Engineer: The starting design is a 120-residue nanobody against a phage tail assembly protein from Falsiroseomonas.

Target sequence: MTITTLKLSAPITAHGDPMTALNLRHATGRDIRECGLPYRLDSEGGIIIDSRAAHRMIAQLAAVPPSSIDQLSGPDWNNAAQAVLTMVAGQQVAAVEAALAEALGSAAGD

Starting nanobody: QVKLQQSGGGLVQPGGSLRLSCAASESVSNVLGMGWYRQAPGNQRELVATIFIAGFIRYADSVKGRFTISRDNAKNTVYLQMNNLEPGDTAVYYCNLVRQTRSGDFLFYWGQGTQVTVSS

The two are predicted to dock like this:
Amino acid sequence: MTITTLKLSAPITAHGDPMTALNLRHATGRDIRECGLPYRLDSEGGIIIDSRAAHRMIAQLAAVPPSSIDQLSGPDWNNAAQAVLTMVAGQQVAAVEAALAEALGSAAGD
Amino acid sequence: QVKLQQSGGGLVQPGGSLRLSCAASESVSNVLGMGWYRQAPGNQRELVATIFIAGFIRYADSVKGRFTISRDNAKNTVYLQMNNLEPGDTAVYYCNLVRQTRSGDFLFYWGQGTQVTVSS
Repeated sequence: MTITTLKLSAPITAHGDPMTALNLRHATGRDIRECGLPYRLDSEGGIIIDSRAAHRMIAQLAAVPPSSIDQLSGPDWNNAAQAVLTMVAGQQVAAVEAALAEALGSAAGD
Repeated sequence: QVKLQQSGGGLVQPGGSLRLSCAASESVSNVLGMGWYRQAPGNQRELVATIFIAGFIRYADSVKGRFTISRDNAKNTVYLQMNNLEPGDTAVYYCNLVRQTRSGDFLFYWGQGTQVTVSS
């Protein structure tokens, strides 16, 4: 259970205090259900960010109001959105790798 | 039904190179990744390289720096460039494709395999 810290190029205000970094906790299935999946797969298998879902997830994982995320510079927003996309996609990849390793290691073939 | 068509492989001397290709026969939805596995006689099938969504790539330690996986998303094709081949790379190489069903289950598809033999 780790936190991803993103240093901001310009401060934002959250809860009345300035912030120079976002601390993003690990996403859970509840976060995905509440915020939406922060990406979708295109018809060619590429990944496309879902900006609205990503915005909500950044706010929820950083424990700040969405209005604070509105204050991010464009580059800072892009870095945060990429971080949540990578986190969620990476959790999915890890699940696939575990399932495949189990399937290949099974001695009880049916 | 998704079918994986493998090409490449063969006999090569130590230090040589080969390029493997694997193409899905039709459009496949919700593809999470593709990869290469290998099986030498008397051994279990083992990971060689995978390339997954969002650029997640994994290599077996034994092939790092010598093998490169890449993917052409438009063609649902995965490639394995194998350089500086060693006798220990001799195996049947299998292509793999992973997709996810609407219910969240993972489906694994395998090619028939292609022989790679590294021998003088």

How does it sit?

Analyst: Mostly along a helical stretch of the target. The binder's F56 covers the target's T86, A89, G90 and V93, while its F52 lies against V93, V96 and E97. Binder residues L32, V98, Q100, F106 and F108 line the target from Q92 to L100, and framework residues Y37 and W110 meet the target's L100 and L104. The binder's R58 forms a salt bridge with the target's E97, and its I53 reaches Y39 on a target strand.

All structures and binding effects here are computed rather than measured. Numbering runs sequentially along each chain, not by an antibody scheme.

Engineer: What happens with F to S at binder position 52 and I to W at position 53?

Analyst: Computed binding goes down sharply. The variant has no reliable placement, so its contacts are unknown. Serine removes the ring from the target's V93 and V96, while tryptophan adds bulk near its Y39. Either could be responsible.

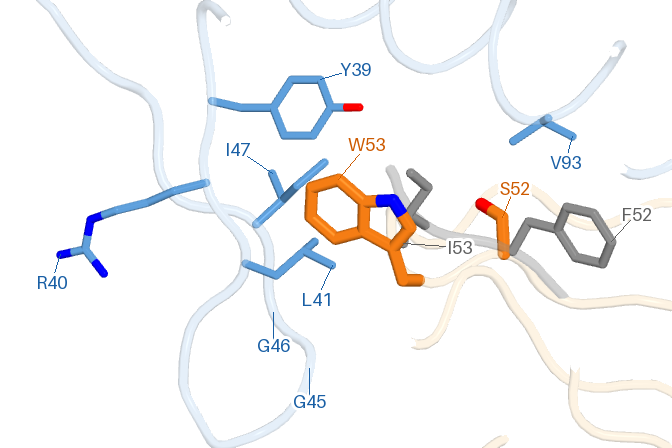
F to S at position 52 and I to W at position 53 are overlaid on the earlier pose near target Y39, L41 and V93, with old side chains gray, new ones orange and target residues blue. Dashes in these pictures mark polar contacts in a single prediction; the text follows the consensus of the predictions, so the two can differ.

Engineer: And F to I at position 52 alone?

Analyst: That is a large predicted loss, with no dependable pose. Isoleucine is hydrophobic but shorter and branched, so it probably cannot replace a flat ring across the target's V93, V96 and E97.

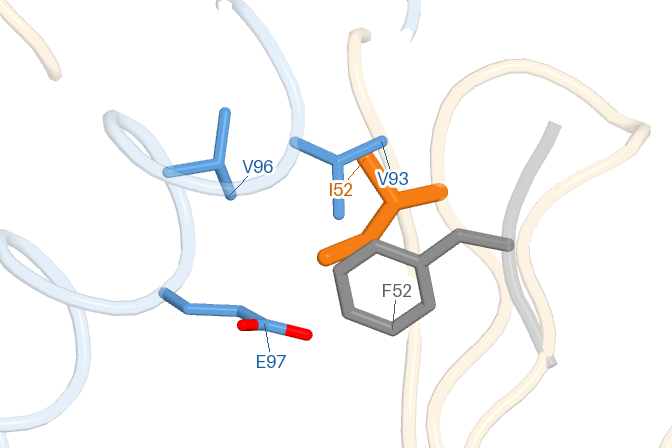
F to I at position 52 is shown with target V93, V96 and E97.

Engineer: What about F to L at position 56, in CDR2?

Analyst: It is a poorer predicted binder. Leucine keeps the target's A89 and V93 but gives up T86 and G90, and the binder's F52 loses the target's E97. Alanine and glycine leave a shallow surface that a ring may cover better.

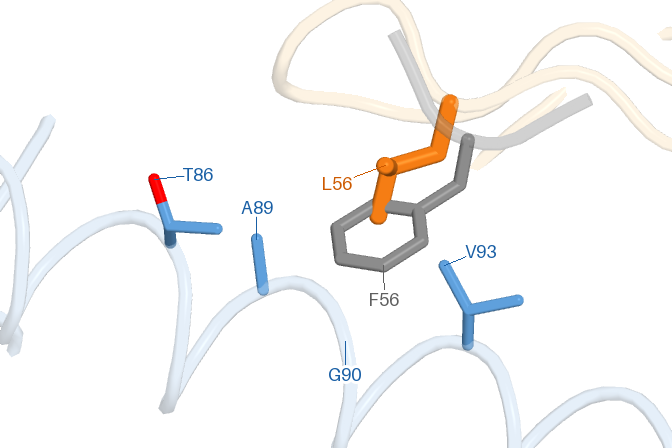
F to L at position 56 appears beside target T86, A89, G90 and V93.

Engineer: How does F to L at position 52 fare?

Analyst: Computed binding falls steeply, and the pose is uncertain. Leucine branches farther from the backbone than isoleucine and fails too, suggesting that hydrophobicity alone is not enough over the target's V93 and V96.

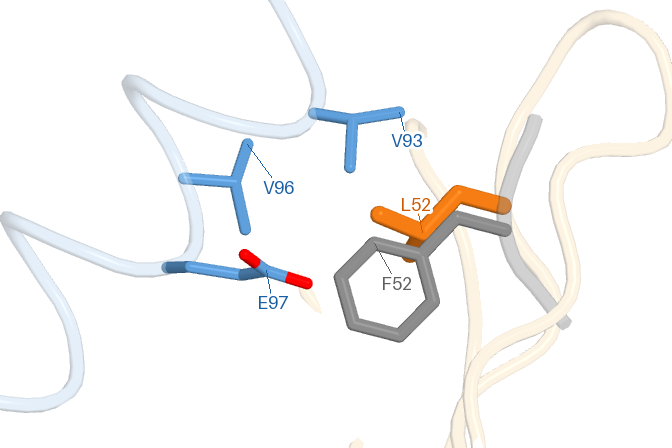
F to L at position 52 is drawn with target V93, V96 and E97.

Engineer: What does L to D at position 32, in CDR1, do?

Analyst: It gives a predicted loss. Leucine rests against the target's Q92, whereas aspartate hydrogen-bonds to it. The binder's I53 also gains Q92 and its N73 bonds to the target's E44 backbone, though its F56 loses T86. The new bonds may not repay the cost of stripping water from a charge near a hydrophobic surface.

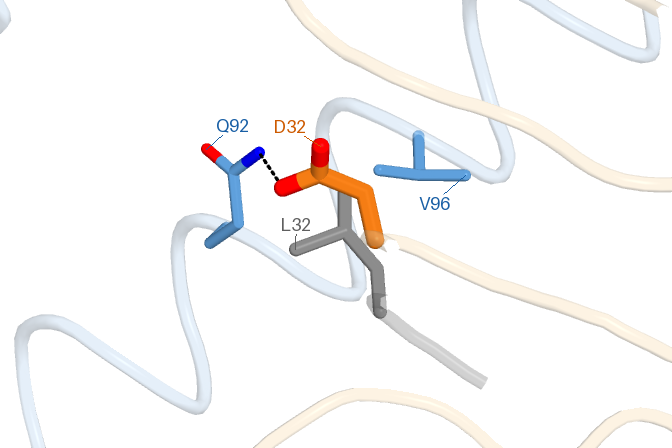
L to D at position 32 is shown near target Q92 and V96.

Engineer: And N to L at position 96, at the base of CDR3?

Analyst: Computed binding goes up, and this variant becomes the current lead. Both side chains only graze the target's L100, and the binder's F52 loses the target's E97, so the contacts do not explain the gain. A nonpolar residue may simply suit these hydrophobic surroundings better than an amide.

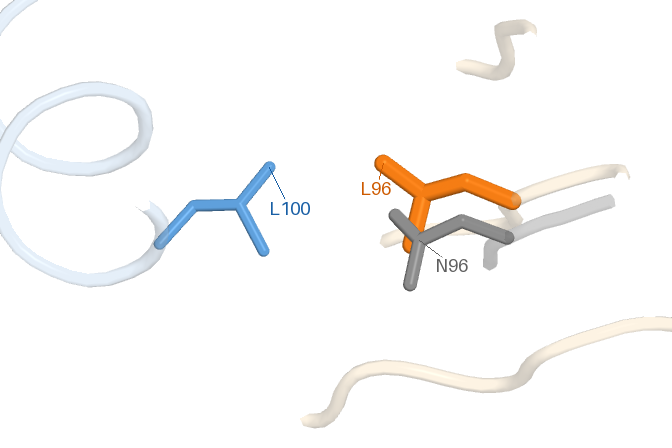
N to L at position 96 appears with target L100.

Engineer: With that leucine carried forward, what about V to P at position 98?

Analyst: The result is a poorer predicted binder. Valine sits against the target's V96, which proline hardly reaches. The binder's L32 gains that V96 and its F52 regains E97, apparently without compensating. Proline also lacks a backbone NH and may distort CDR3.

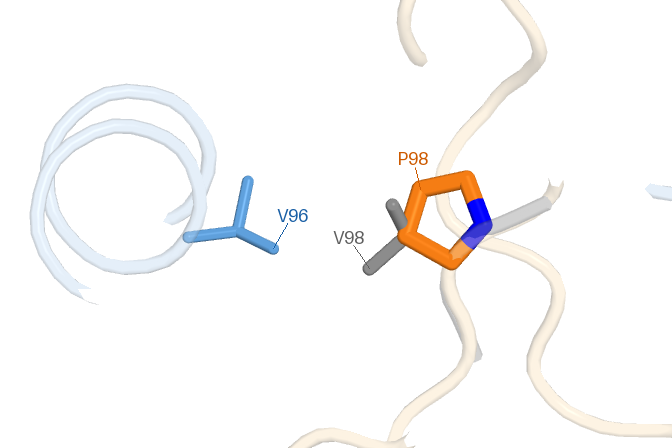
V to P at position 98 is drawn beside target V96.

Engineer: How about F to Y at position 108?

Analyst: Computed binding goes down. Phenylalanine touches the target's A99 and L100, but tyrosine keeps only L100. The binder's F106 also loses A99 and its W110 loses L100, although its N30 gains the target's L41. The added hydroxyl may unsettle this nonpolar cluster.

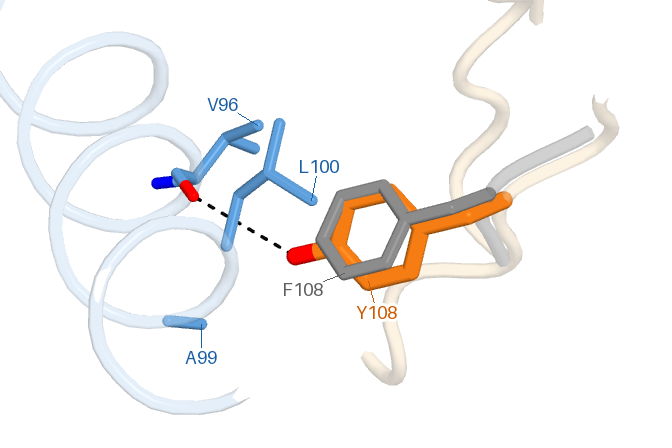
F to Y at position 108 is shown with target V96, A99 and L100.

Engineer: What comes of L to E at position 32 with F to K at position 52?

Analyst: A large predicted loss, with no trustworthy placement. In the current lead, L32 skims the target's L41, Q92 and V96, and F52 covers its V93 and V96. Charges probably suit this largely nonpolar patch badly, but the two effects cannot be separated.

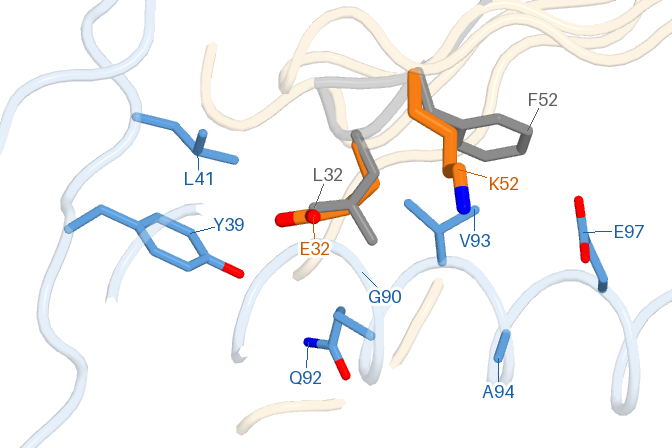
L to E at position 32 and F to K at position 52 are overlaid on the earlier pose near target L41, Q92, V93 and E97.

Engineer: And N to F at position 30 with F to Y at position 52?

Analyst: Computed binding is about unchanged, so the current lead stays. F30 only brushes the target's L41, as asparagine does. Y52 keeps the target's V93 and V96 and adds E97. That fits a need for an aromatic ring at 52, though the paired edits could offset each other.

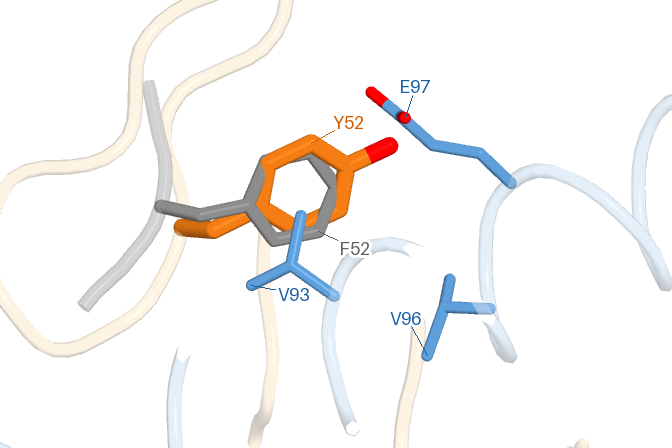
F to Y at position 52 appears with target V93, V96 and E97.

Engineer: What about N to E at position 30 with L to F at position 32?

Analyst: This is a better predicted binder, and both edits join the current lead. E30 settles against the target's L41. Where leucine makes only glancing contact, F32 presses on the target's L41, Q92, V93 and V96, linking strand and helix.

The binder's Q100 gains a hydrogen bond to the target's Y39, its L96 closes on L100, and its F108 gains V96. Meanwhile, its F106 and F108 lose the target's A99, and F106 loses A95. The ring plausibly fills a gap, but this variant alone cannot assign credit.

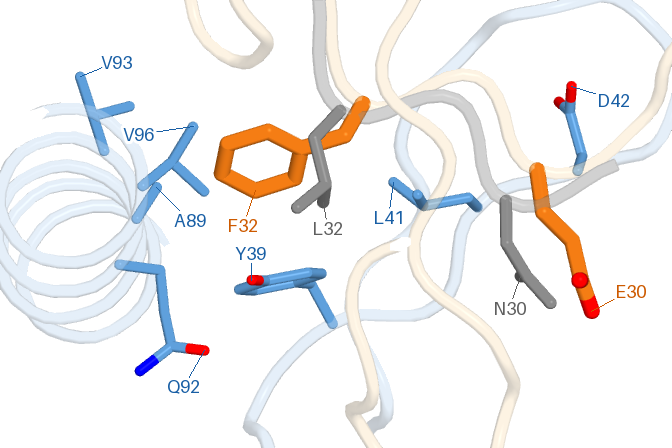
N to E at position 30 and L to F at position 32 are shown with target Y39, L41, Q92, V93 and V96.

Engineer: How does F to H at position 56 compare?

Analyst: It is about level in predicted binding and is not kept. Histidine retains the target's V93 but not A89 or G90. The binder's E30 also loses the target's L41, and its Y37 loses L100. The contacts do not explain the tie, though histidine preserves a flat ring, which leucine does not.

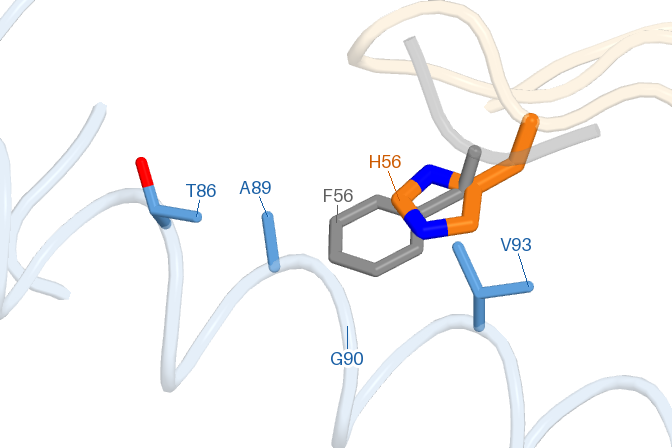
F to H at position 56 is drawn beside target T86, A89, G90 and V93.

Engineer: What happens with F to L at position 32, leaving E30 in place?

Analyst: Computed binding goes down. Leucine only skims the target's L41 and V96, giving up Q92 and V93. The binder's E30 loses L41, its Q100 loses the bond to Y39, and its F108 shifts from the target's V96 to A99, while F106 regains A95. This isolates a contribution from F32, which seems to support neighboring contacts too. The value of E30 stays unresolved.

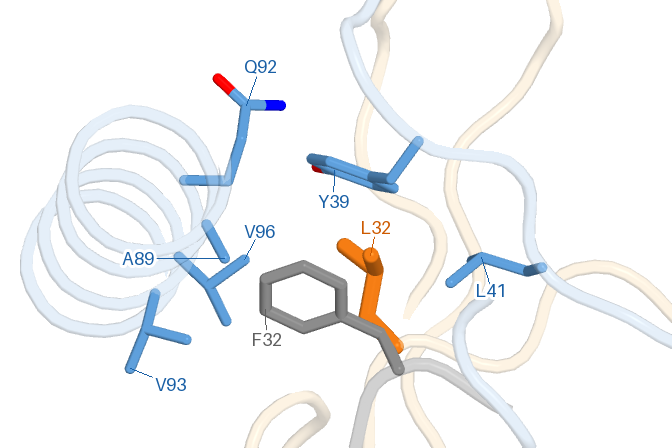
F to L at position 32 appears with target Y39, L41, Q92, V93 and V96.

Engineer: And F to E at position 56?

Analyst: That brings a predicted loss. Of the target's A89, G90 and V93, glutamate keeps just a faint contact with V93, and the binder's I53 loses A89. A flexible, charged side chain is probably a poor cover for this nonpolar surface.

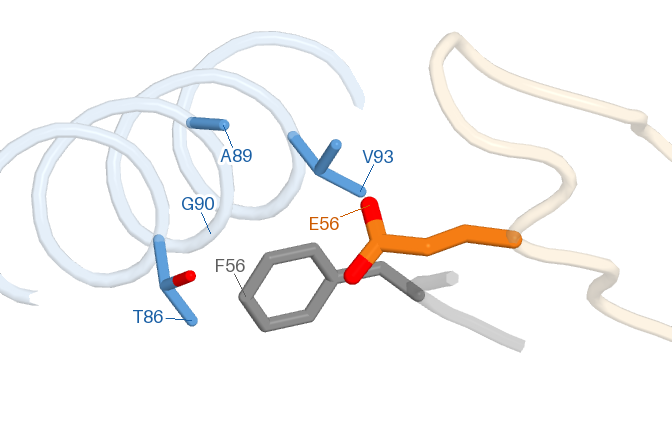
F to E at position 56 is shown near target T86, A89, G90 and V93.

Engineer: What about F to Y at position 32 with F to L at position 52?

Analyst: It is a much poorer predicted binder. Y32 hydrogen-bonds to the target's A89 backbone and keeps V96, but leaves L41, Q92 and V93. L52 holds only V93. The binder's V98 and F108 also lose the target's V96, with F108 moving to A99, and its E30 loses L41. Leucine at 52 is damaging alone in the starting design, so tyrosine cannot be blamed separately.

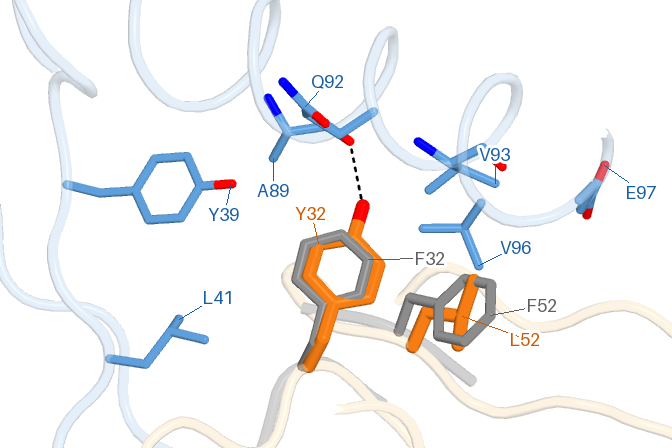
F to Y at position 32 and F to L at position 52 are drawn with target L41, A89, Q92, V93 and V96.

Engineer: How does F to L at position 106, in CDR3, do?

Analyst: Computed binding drops. Phenylalanine spans the target's Q92 and V96, while leucine reaches only V96. The binder's E30 and F32 both lose the target's L41, although its N73 gains G45. The larger ring may help keep CDR1 seated against the strand.

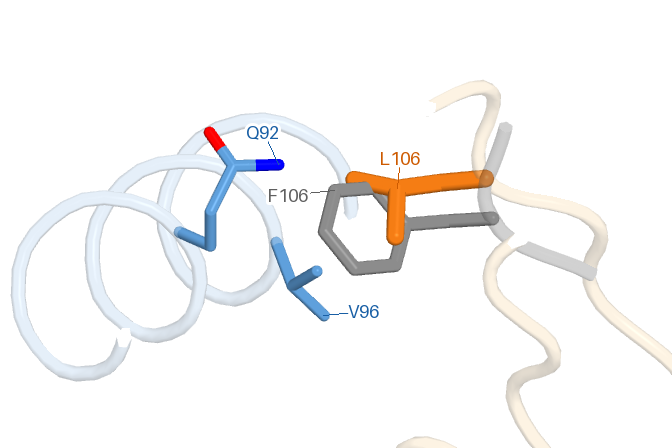
F to L at position 106 appears beside target Q92 and V96.

Engineer: And R to K at position 58?

Analyst: Predicted binding holds about steady, and arginine stays. Lysine keeps the salt bridge to the target's E97 but not the additional packing, and the binder's W110 loses the target's L100. Either positive side chain seems to serve.

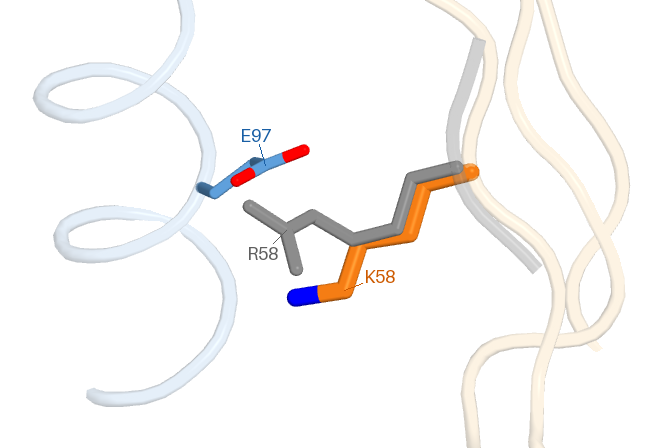
R to K at position 58 is shown with target E97.

Engineer: Which design comes out best overall?

Analyst: The one carrying N to E at position 30, L to F at position 32 and N to L at position 96. It is a far better predicted binder than the start, with a moderately confident modelled interface.

Final nanobody: QVKLQQSGGGLVQPGGSLRLSCAASESVSEVFGMGWYRQAPGNQRELVATIFIAGFIRYADSVKGRFTISRDNAKNTVYLQMNNLEPGDTAVYYCLLVRQTRSGDFLFYWGQGTQVTVSS

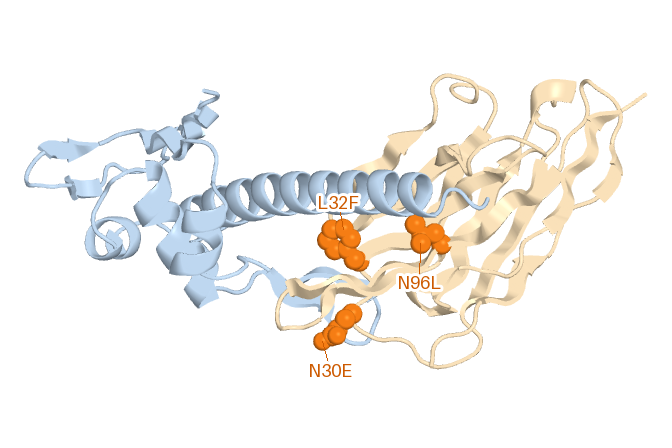
The final complex shows the target in pale blue, the binder in pale orange and the side chains that differ from the start as orange spheres.

Engineer: What does this target want from a binder?

Analyst: The predictions favor aromatic cover over its helical surface around V93 and V96, extending to L41 on the strand. On the binder, that means phenylalanine at 32 to join those surfaces, and at 106 and 108 to line the helix. Position 52 appears to need an aromatic ring, with tyrosine tolerated in a paired edit. Position 56 favors a ring too, either phenylalanine or histidine.

Around that core, the predictions favor leucine over asparagine at binder position 96 and valine at 98. Arginine or lysine at 58 can pair with the target's E97.

They argue against aliphatic replacements for these rings, most strongly at 52, and against acidic residues at 32 or 56, proline at 98 and tyrosine at 108. On this surface, a new hydrogen bond does not appear to make up for lost nonpolar packing.